# Nanobody recognition of a DnaJ C-terminal domain

A surface built from loops and short strands poses a mixed chemical problem: a binder must cover nonpolar side chains while satisfying the charges and exposed backbone groups between them. The site examined here belonged to a chaperone DnaJ C-terminal domain-containing protein from Pentapetalae, and the binder was a nanobody (VHH). All structures were modelled, and every binding outcome is a prediction drawn from them, not a measurement.

Target sequence: MPNENNFSVLMQVADDPVFVREGADVYVDANISFTQAILGGKVEVPTLSGKTQVNIPKGVQPGQLVVLRGKGLSKHGFLVDHGDQYVRFCINFPTAINERQHAILEEFAKEEINNQNDTSSEGNCFSSSMDRSDV

Starting nanobody: QVKLEESGGGLVQAGGSLRLSCAASGSTSSIISMGWFRQAPGKEREFVADIFGPGDSPYYADSVKGRFTIYRDNYKNTVYLQMNSLKPEDTAVYYCNAMLYGSGEHYWGQGTQVTVSS

Predicted complex (target, then binder):
Amino acid sequence: MPNENNFSVLMQVADDPVFVREGADVYVDANISFTQAILGGKVEVPTLSGKTQVNIPKGVQPGQLVVLRGKGLSKHGFLVDHGDQYVRFCINFPTAINERQHAILEEFAKEEINNQNDTSSEGNCFSSSMDRSDV
Amino acid sequence: QVKLEESGGGLVQAGGSLRLSCAASGSTSSIISMGWFRQAPGKEREFVADIFGPGDSPYYADSVKGRFTIYRDNYKNTVYLQMNSLKPEDTAVYYCNAMLYGSGEHYWGQGTQVTVSS
Repeated sequence: MPNENNFSVLMQVADDPVFVREGADVYVDANISFTQAILGGKVEVPTLSGKTQVNIPKGVQPGQLVVLRGKGLSKHGFLVDHGDQYVRFCINFPTAINERQHAILEEFAKEEINNQNDTSSEGNCFSSSMDRSDV
Repeated sequence: QVKLEESGGGLVQAGGSLRLSCAASGSTSSIISMGWFRQAPGKEREFVADIFGPGDSPYYADSVKGRFTIYRDNYKNTVYLQMNSLKPEDTAVYYCNAMLYGSGEHYWGQGTQVTVSS
């Protein structure tokens, strides 16, 4: 019975940030709402040295990265040299909304149609491929 | 507080092997990485290898890749450095390092001497 493995998993879950290492750099996801992505704001993000607030750029795209300089792991060469932390914005959409939210979104959708008629642009397809990500 | 205690250093001929151990005690539940640095006489301390996170992700300096292997025990309180194909250039004091999640503090062992004779 692998009781030690189960116990280790339980102890780890109690403090729950998931960091992914690449060399001296670390990556963490930041969950934000779609309204935060559009309007901007602030989100609390775990770092290796504690939590910090990160600005959400207005109009941030899914998977877009923000760099927290020096918040990674020690680099070769010097003890004080550290890599960076990258924060990847993950945009969440609600799976259920109330009647008031629905009405607000319907009004927003009407404005989208009007803006489409007022602008010359066809919609750009956003690439989800890695070829266009800025890391 | 975290206390680190190294062992396993010594004298070995070139081409030989040693295994270093570093045992952590005290408030160890916050340790997010453990690893090894080394310092040769007249040189700056340099990174050797570490192991990161609950997934035990290893990372190595280029100078030791393929010769050194880092791993941890099941309780993740002891890290090991298996050093194979040792060269005189590997002669140094080897220091264990642990980093704590949350505070970002680093803790260091006292160092253990590794001497590789030709």

Residues are numbered sequentially along each chain, not by an antibody scheme.

## CDR2 and CDR3 at the central patch

In the starting design, the initial lead, binder F52 and Y101 covered target F19 and L48. Binder D50 formed a salt bridge with target R21.

Trial 1 combined S57E, P58Q and Y101E and was disfavored by the calculation. In CDR3, Y101 had lain against target P17, F19, T47 and L48, while the two CDR2 residues contributed little contact. No reliable pose emerged. A carboxylate probably suited this largely nonpolar patch poorly, although its effect was not isolated.

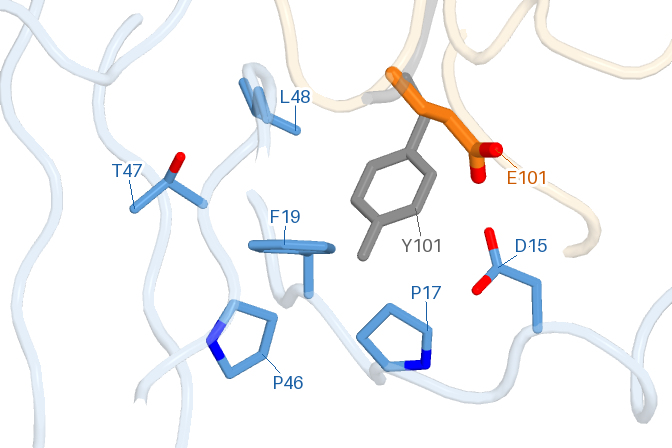
Y101E laid onto the earlier pose, with the old side chain gray, the new one orange and target residues, including P17, F19 and L48, blue. Each close-up shows one of several predicted models, with close polar atoms joined by dashes; a bond that most other predictions lack is treated as absent in the text.

In trial 2, D50E, Y59G and G102R were predicted to impair binding. Binder D50 and Y59 had both engaged target R21, and the G102 backbone had hydrogen-bonded to target L48 and G50. The variant could not be placed with confidence, perhaps because both anchors were disturbed.

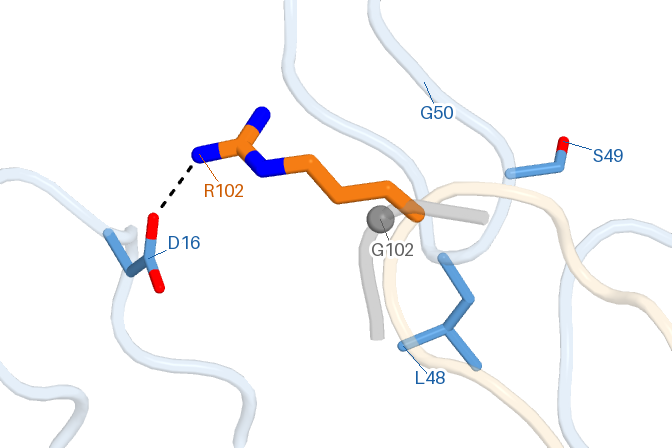
G102R beside target L48, S49 and G50.

The modelled interaction weakened with L100I, Y101D and H106Y in trial 3, and the pose became uncertain. Binder L100 and H106 had only grazed the target, making the exchange of the Y101 ring for a short acid the likeliest cause.

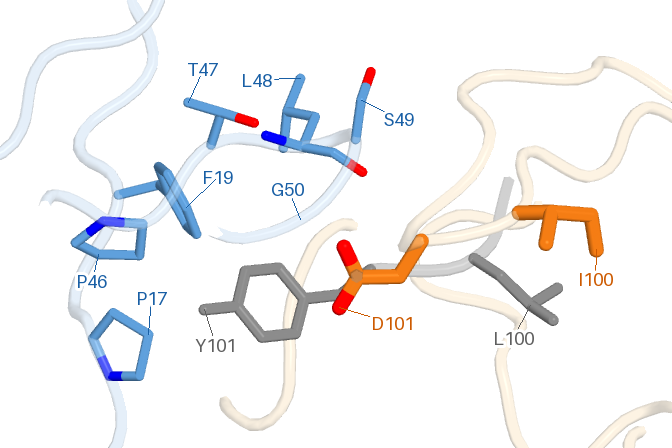
Y101D and L100I near target P17, F19, T47 and L48.

Trial 4, L100R alone, gave a poorer predicted binder. This CDR3 leucine had merely brushed target L48, so its contacts did not explain why arginine left no dependable pose.

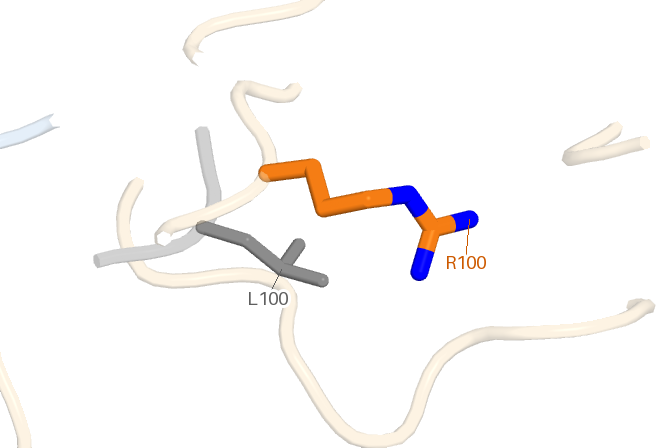
L100R, with no target residue near enough to be drawn.

The calculation disfavored trial 5, comprising F52V, M99L, Y101F and G104Y. Binder F52 had spanned target F19, R21, L48 and L73, a reach that valine would struggle to match. With four replacements and an unresolved pose, that explanation remained tentative.

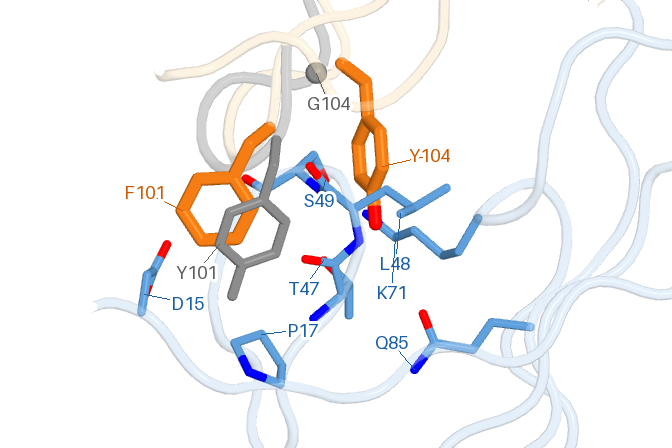
Y101F and G104Y laid onto the earlier pose, near target P17, T47, L48 and S49.

F52Y, L100W and G102T weakened the modelled interaction in trial 6. They added a hydroxyl to the central CDR2 ring, bulk to CDR3, and a branched side chain where glycine had paired with the target backbone. Any of these might account for the lack of a reliable pose.

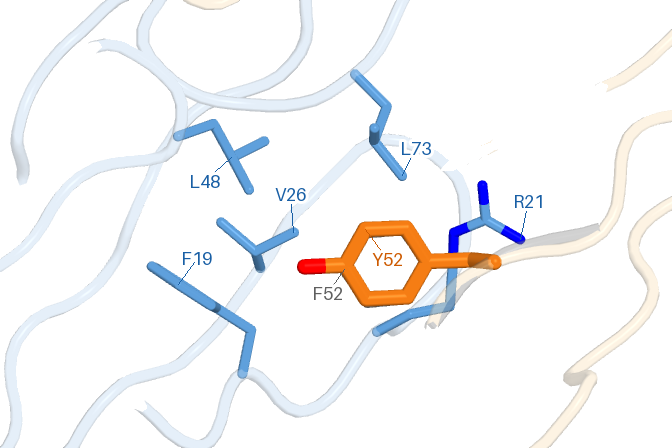
F52Y laid onto the earlier pose, among target F19, R21, L48 and L73.

Trial 7 made the single replacement S103L, which was predicted to impair binding. The CDR3 serine had made only marginal contact with target L48 and S49, leaving no evident reason for the variant's uncertain placement.

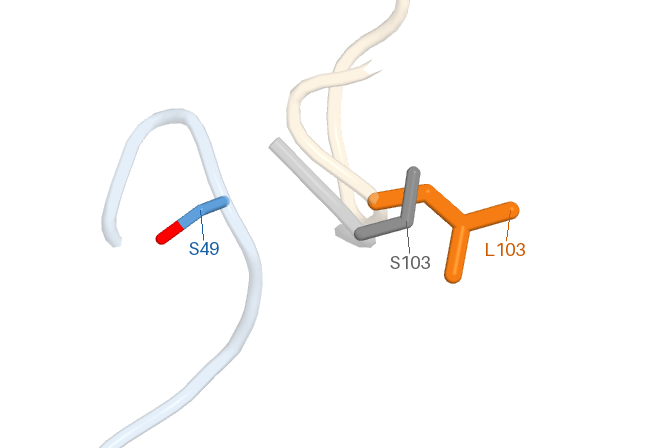
S103L beside target S49.

A poorer predicted binder resulted from F52V, Y101R and G102N in trial 8. Both binder rings over target F19 and L48 were removed, along with the backbone-pairing glycine. Reduced nonpolar coverage plausibly contributed to the poorly defined pose.

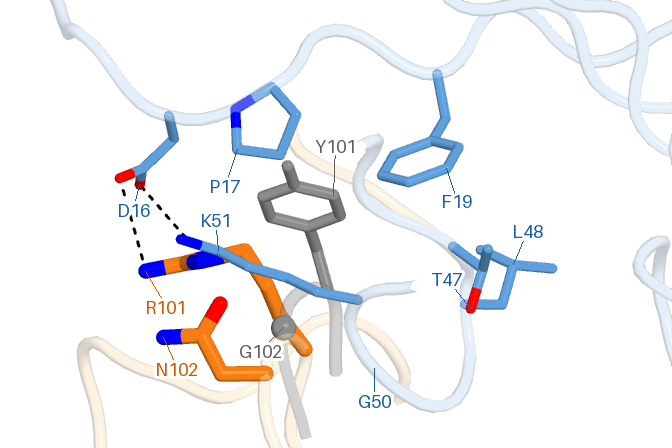
Y101R and G102N near target P17, F19, L48 and G50.

Trial 9 joined G55R, M99Y, Y101F and G102S and was disfavored by the calculation. Binder G55 had lacked a consistent partner, whereas the three CDR3 residues had all met target L48. Crowding there was possible, but no trustworthy pose was available to show it. The starting design remained the current lead.

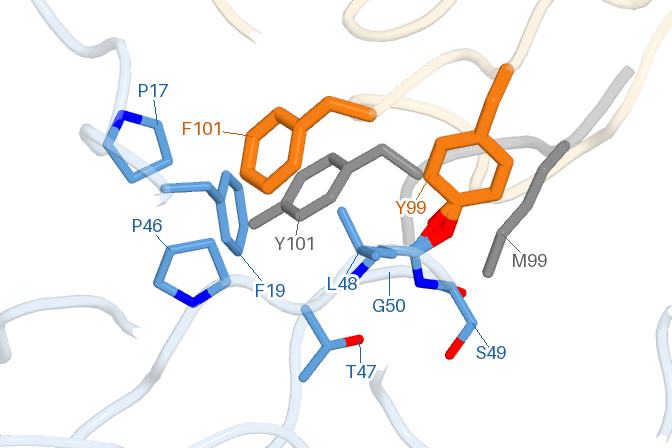
Y101F and M99Y near target F19, T47, L48 and S49.

## Target R21 and the loops around S49 and G72

In trial 10, S57D, M99L and G104S were predicted to improve binding. Binder S57 had only skimmed target R21, but D57 made a salt bridge and a backbone hydrogen bond with it. Binder S104 settled against target S49, while L99 gave up methionine's contact with target L48.

The pose shifted, separating binder F52 from target L48 and binder Y59 from target R21. The new contacts apparently outweighed these losses, and all three replacements were carried forward.

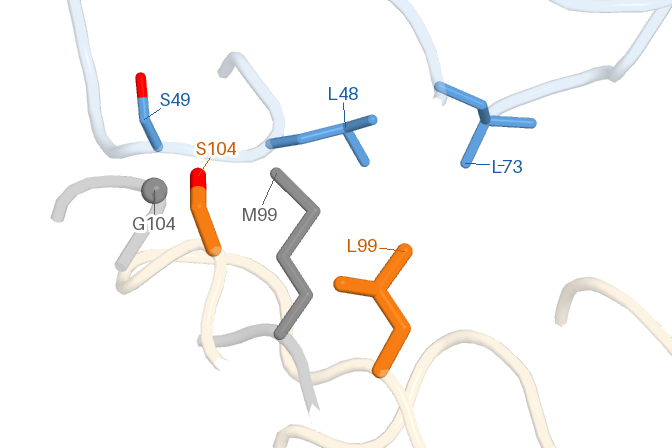
G104S and M99L with target L48, S49 and L73.

Trial 11 introduced S29V, G53F, D57S and S104Y, and the modelled interaction grew stronger. Binder Y104 reached across target L48, S49 and H82, hydrogen-bonding to H82 and the G72 backbone. The restored S57 lost the salt bridge to target R21 but kept the backbone bond, and binder V29 and F53 found no regular partners.

As the pose moved, binder F52 regained target L48. Tyrosine's length and polar tip offered a plausible, though unisolated, explanation. This variant became the current lead.

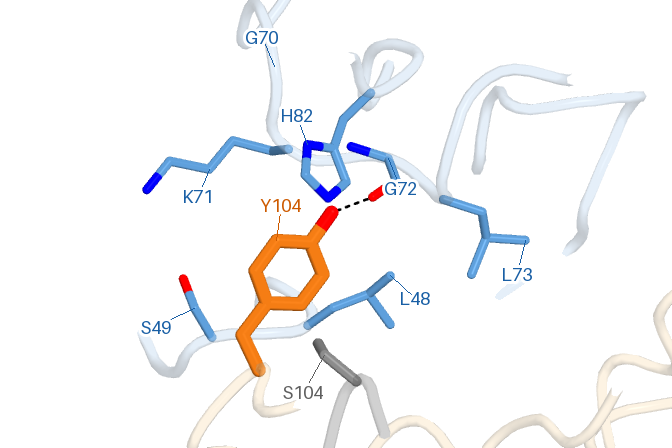
S104Y among target L48, S49, G72 and H82.

Y104R alone was favored by the calculation in trial 12 and was retained. In an adjusted pose, arginine preserved tyrosine's partners, added contact with target K71 and hydrogen-bonded to the backbone of target G70 as well as G72. Its aliphatic stem and multiple donors probably suited a site where backbone carbonyls lay beyond a nonpolar surface.

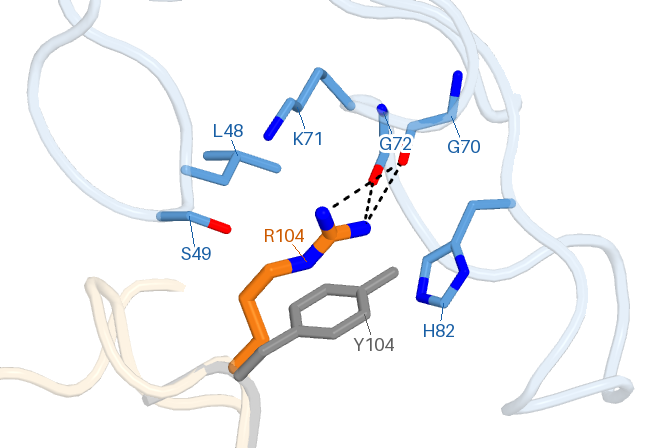
Y104R with the old binder laid onto the new pose, near target G70, K71, G72 and H82.

## CDR2 and the target loop around P17

Trial 13, G55R, left predicted binding essentially unchanged. Where glycine had just reached target P17, arginine lay along P17 and V20 and hydrogen-bonded to the P17 backbone. Binder Y101 also gained target V13. The cost of ordering and desolvating arginine may have offset these contacts, and the replacement was not kept.

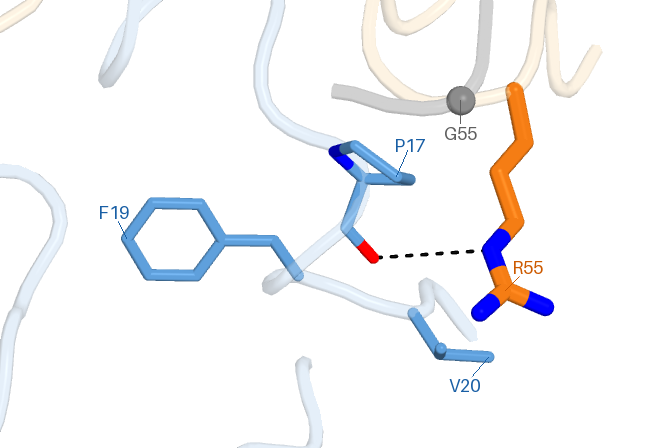
G55R beside target P17, F19 and V20.

With G55L, S57T and R104L, trial 14 produced a poorer predicted binder than the current lead. Binder L104 still met target L48 and S49 but lost the contact with K71 and the hydrogen bonds to G70, G72 and H82. Binder T57 preserved serine's interactions, L55 made only glancing contacts, and Y59 left target H76 as the pose shifted. The missing polar tip at position 104 seemed the likeliest cause.

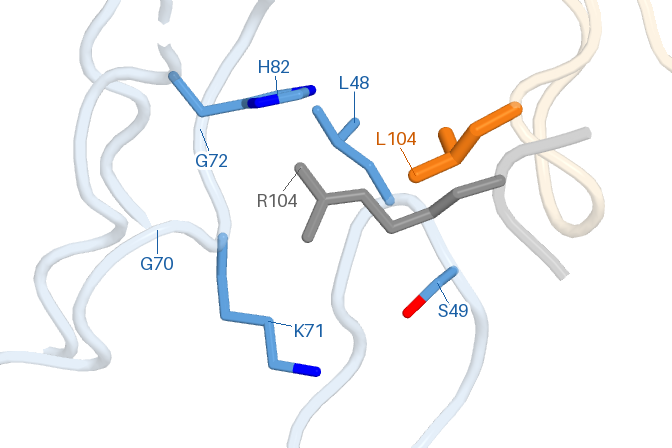
R104L facing target L48, S49, G70, G72 and H82.

## CDR1 and the neighboring binding loops

The calculation favored S30L, G55R and L100G in trial 15, and all three entered the current lead. In CDR1, L30 met target Q12, where serine had made no lasting contact. Binder R55 again engaged target P17 and V20, while position 100 had no steady partner before or after.

The shifted pose brought binder A24 and I31 against target M11 and paired the I31 backbone with that of target Q12. Because G55R alone had been neutral, the gain probably involved one or both of the other replacements, perhaps through this extended interface.

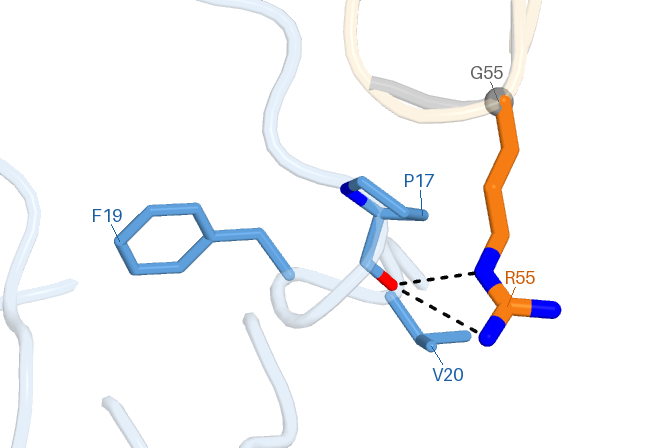
G55R with target P17, F19 and V20.

I32F, the sole replacement in trial 16, was predicted to impair binding and was dropped. The CDR1 isoleucine had rested on target A14 and F19, whereas phenylalanine met target L48 and L73 instead. Binder Y101 gained target G50 but lost F19, suggesting that the larger ring disrupted coverage of that target residue.

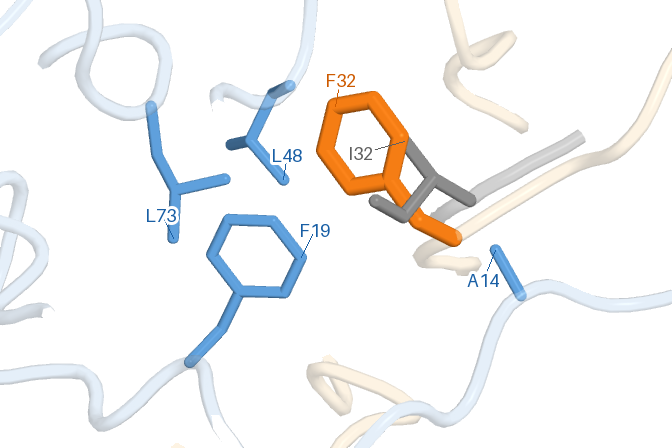
I32F among target A14, F19, L48 and L73.

In trial 17, V29L, R55S, G102A and H106Y made the modelled interaction far weaker. In the current lead, binder R55 had hydrogen-bonded to target P17, binder G102 to target L48, and binder H106 to target S74, while V29 was peripheral. No credible pose remained, possibly because several polar anchors were altered together.

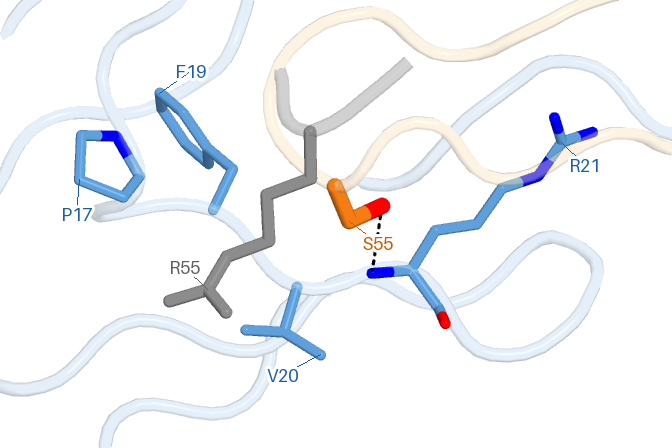
R55S near target P17, V20 and R21.

Trial 18 combined L30H, S57Q, Y101I and R104D and was strongly disfavored by the calculation. Isoleucine lacked the Y101 ring that had covered target A14, F19 and L48, and aspartate could not donate arginine's hydrogen bonds to target G70 and G72. Both were plausible causes, but the pose was unresolved, and changes opposite target Q12 and R21 may also have contributed.

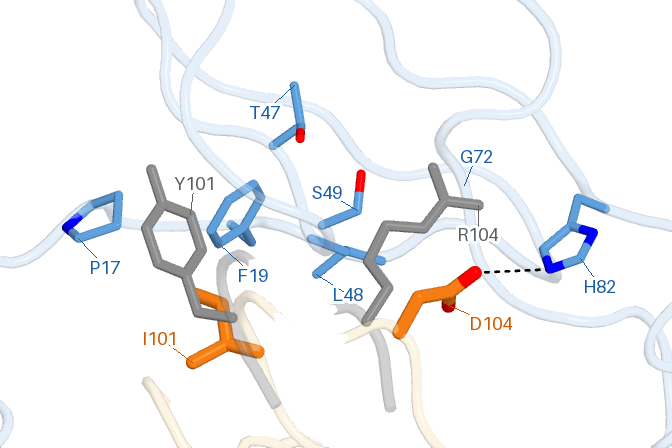
R104D and Y101I near target F19, T47, L48, G72 and H82.

## The assembled interface

The trial 15 design was the best overall and a far better predicted binder than the start. It carried S29V, S30L, G53F, G55R, M99L, L100G and G104R.

Final nanobody: QVKLEESGGGLVQAGGSLRLSCAASGSTVLIISMGWFRQAPGKEREFVADIFFPRDSPYYADSVKGRFTIYRDNYKNTVYLQMNSLKPEDTAVYYCNALGYGSREHYWGQGTQVTVSS

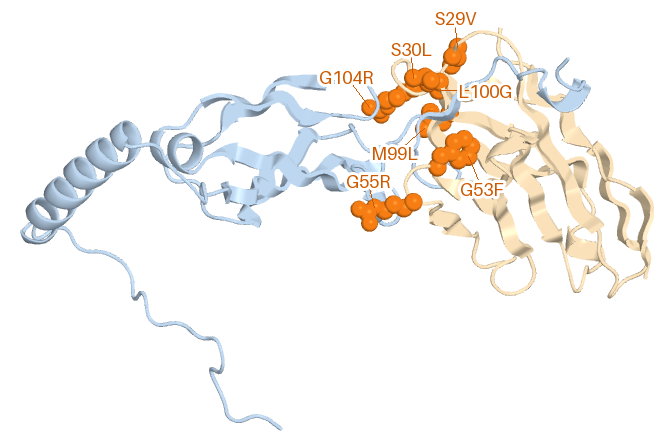
The final complex, with the target pale blue, the binder pale orange and side chains that differ from the start as orange spheres.

The predictions favored a nonpolar center, with binder aromatics F52 and Y101 over target F19 and L48 and a compact isoleucine at binder position 32. Binder D50 supplied the charge partner for target R21, while position 57 bonded to it through the backbone with serine, aspartate or threonine. In the framework, binder F37 and W108 covered target L79, binder F47 met target H76, and binder R72 paired with target D15, although none of these was varied.

Around that center, the favored design repeatedly engaged the target backbone: binder I31 at Q12 and A14, binder G102 at L48, and binder R104 at G70 and G72. A long hydrogen-bond donor at position 104 had the clearest individual support. Binder L30, R55 and G100 were favored as a set.

The predictions argued directly against arginine at binder position 100, leucine at 103 and phenylalanine at 32. Less directly, because the evidence came from combined replacements, they argued against altering F52, Y101 or G102, or exchanging R104 for a nonpolar or acidic residue.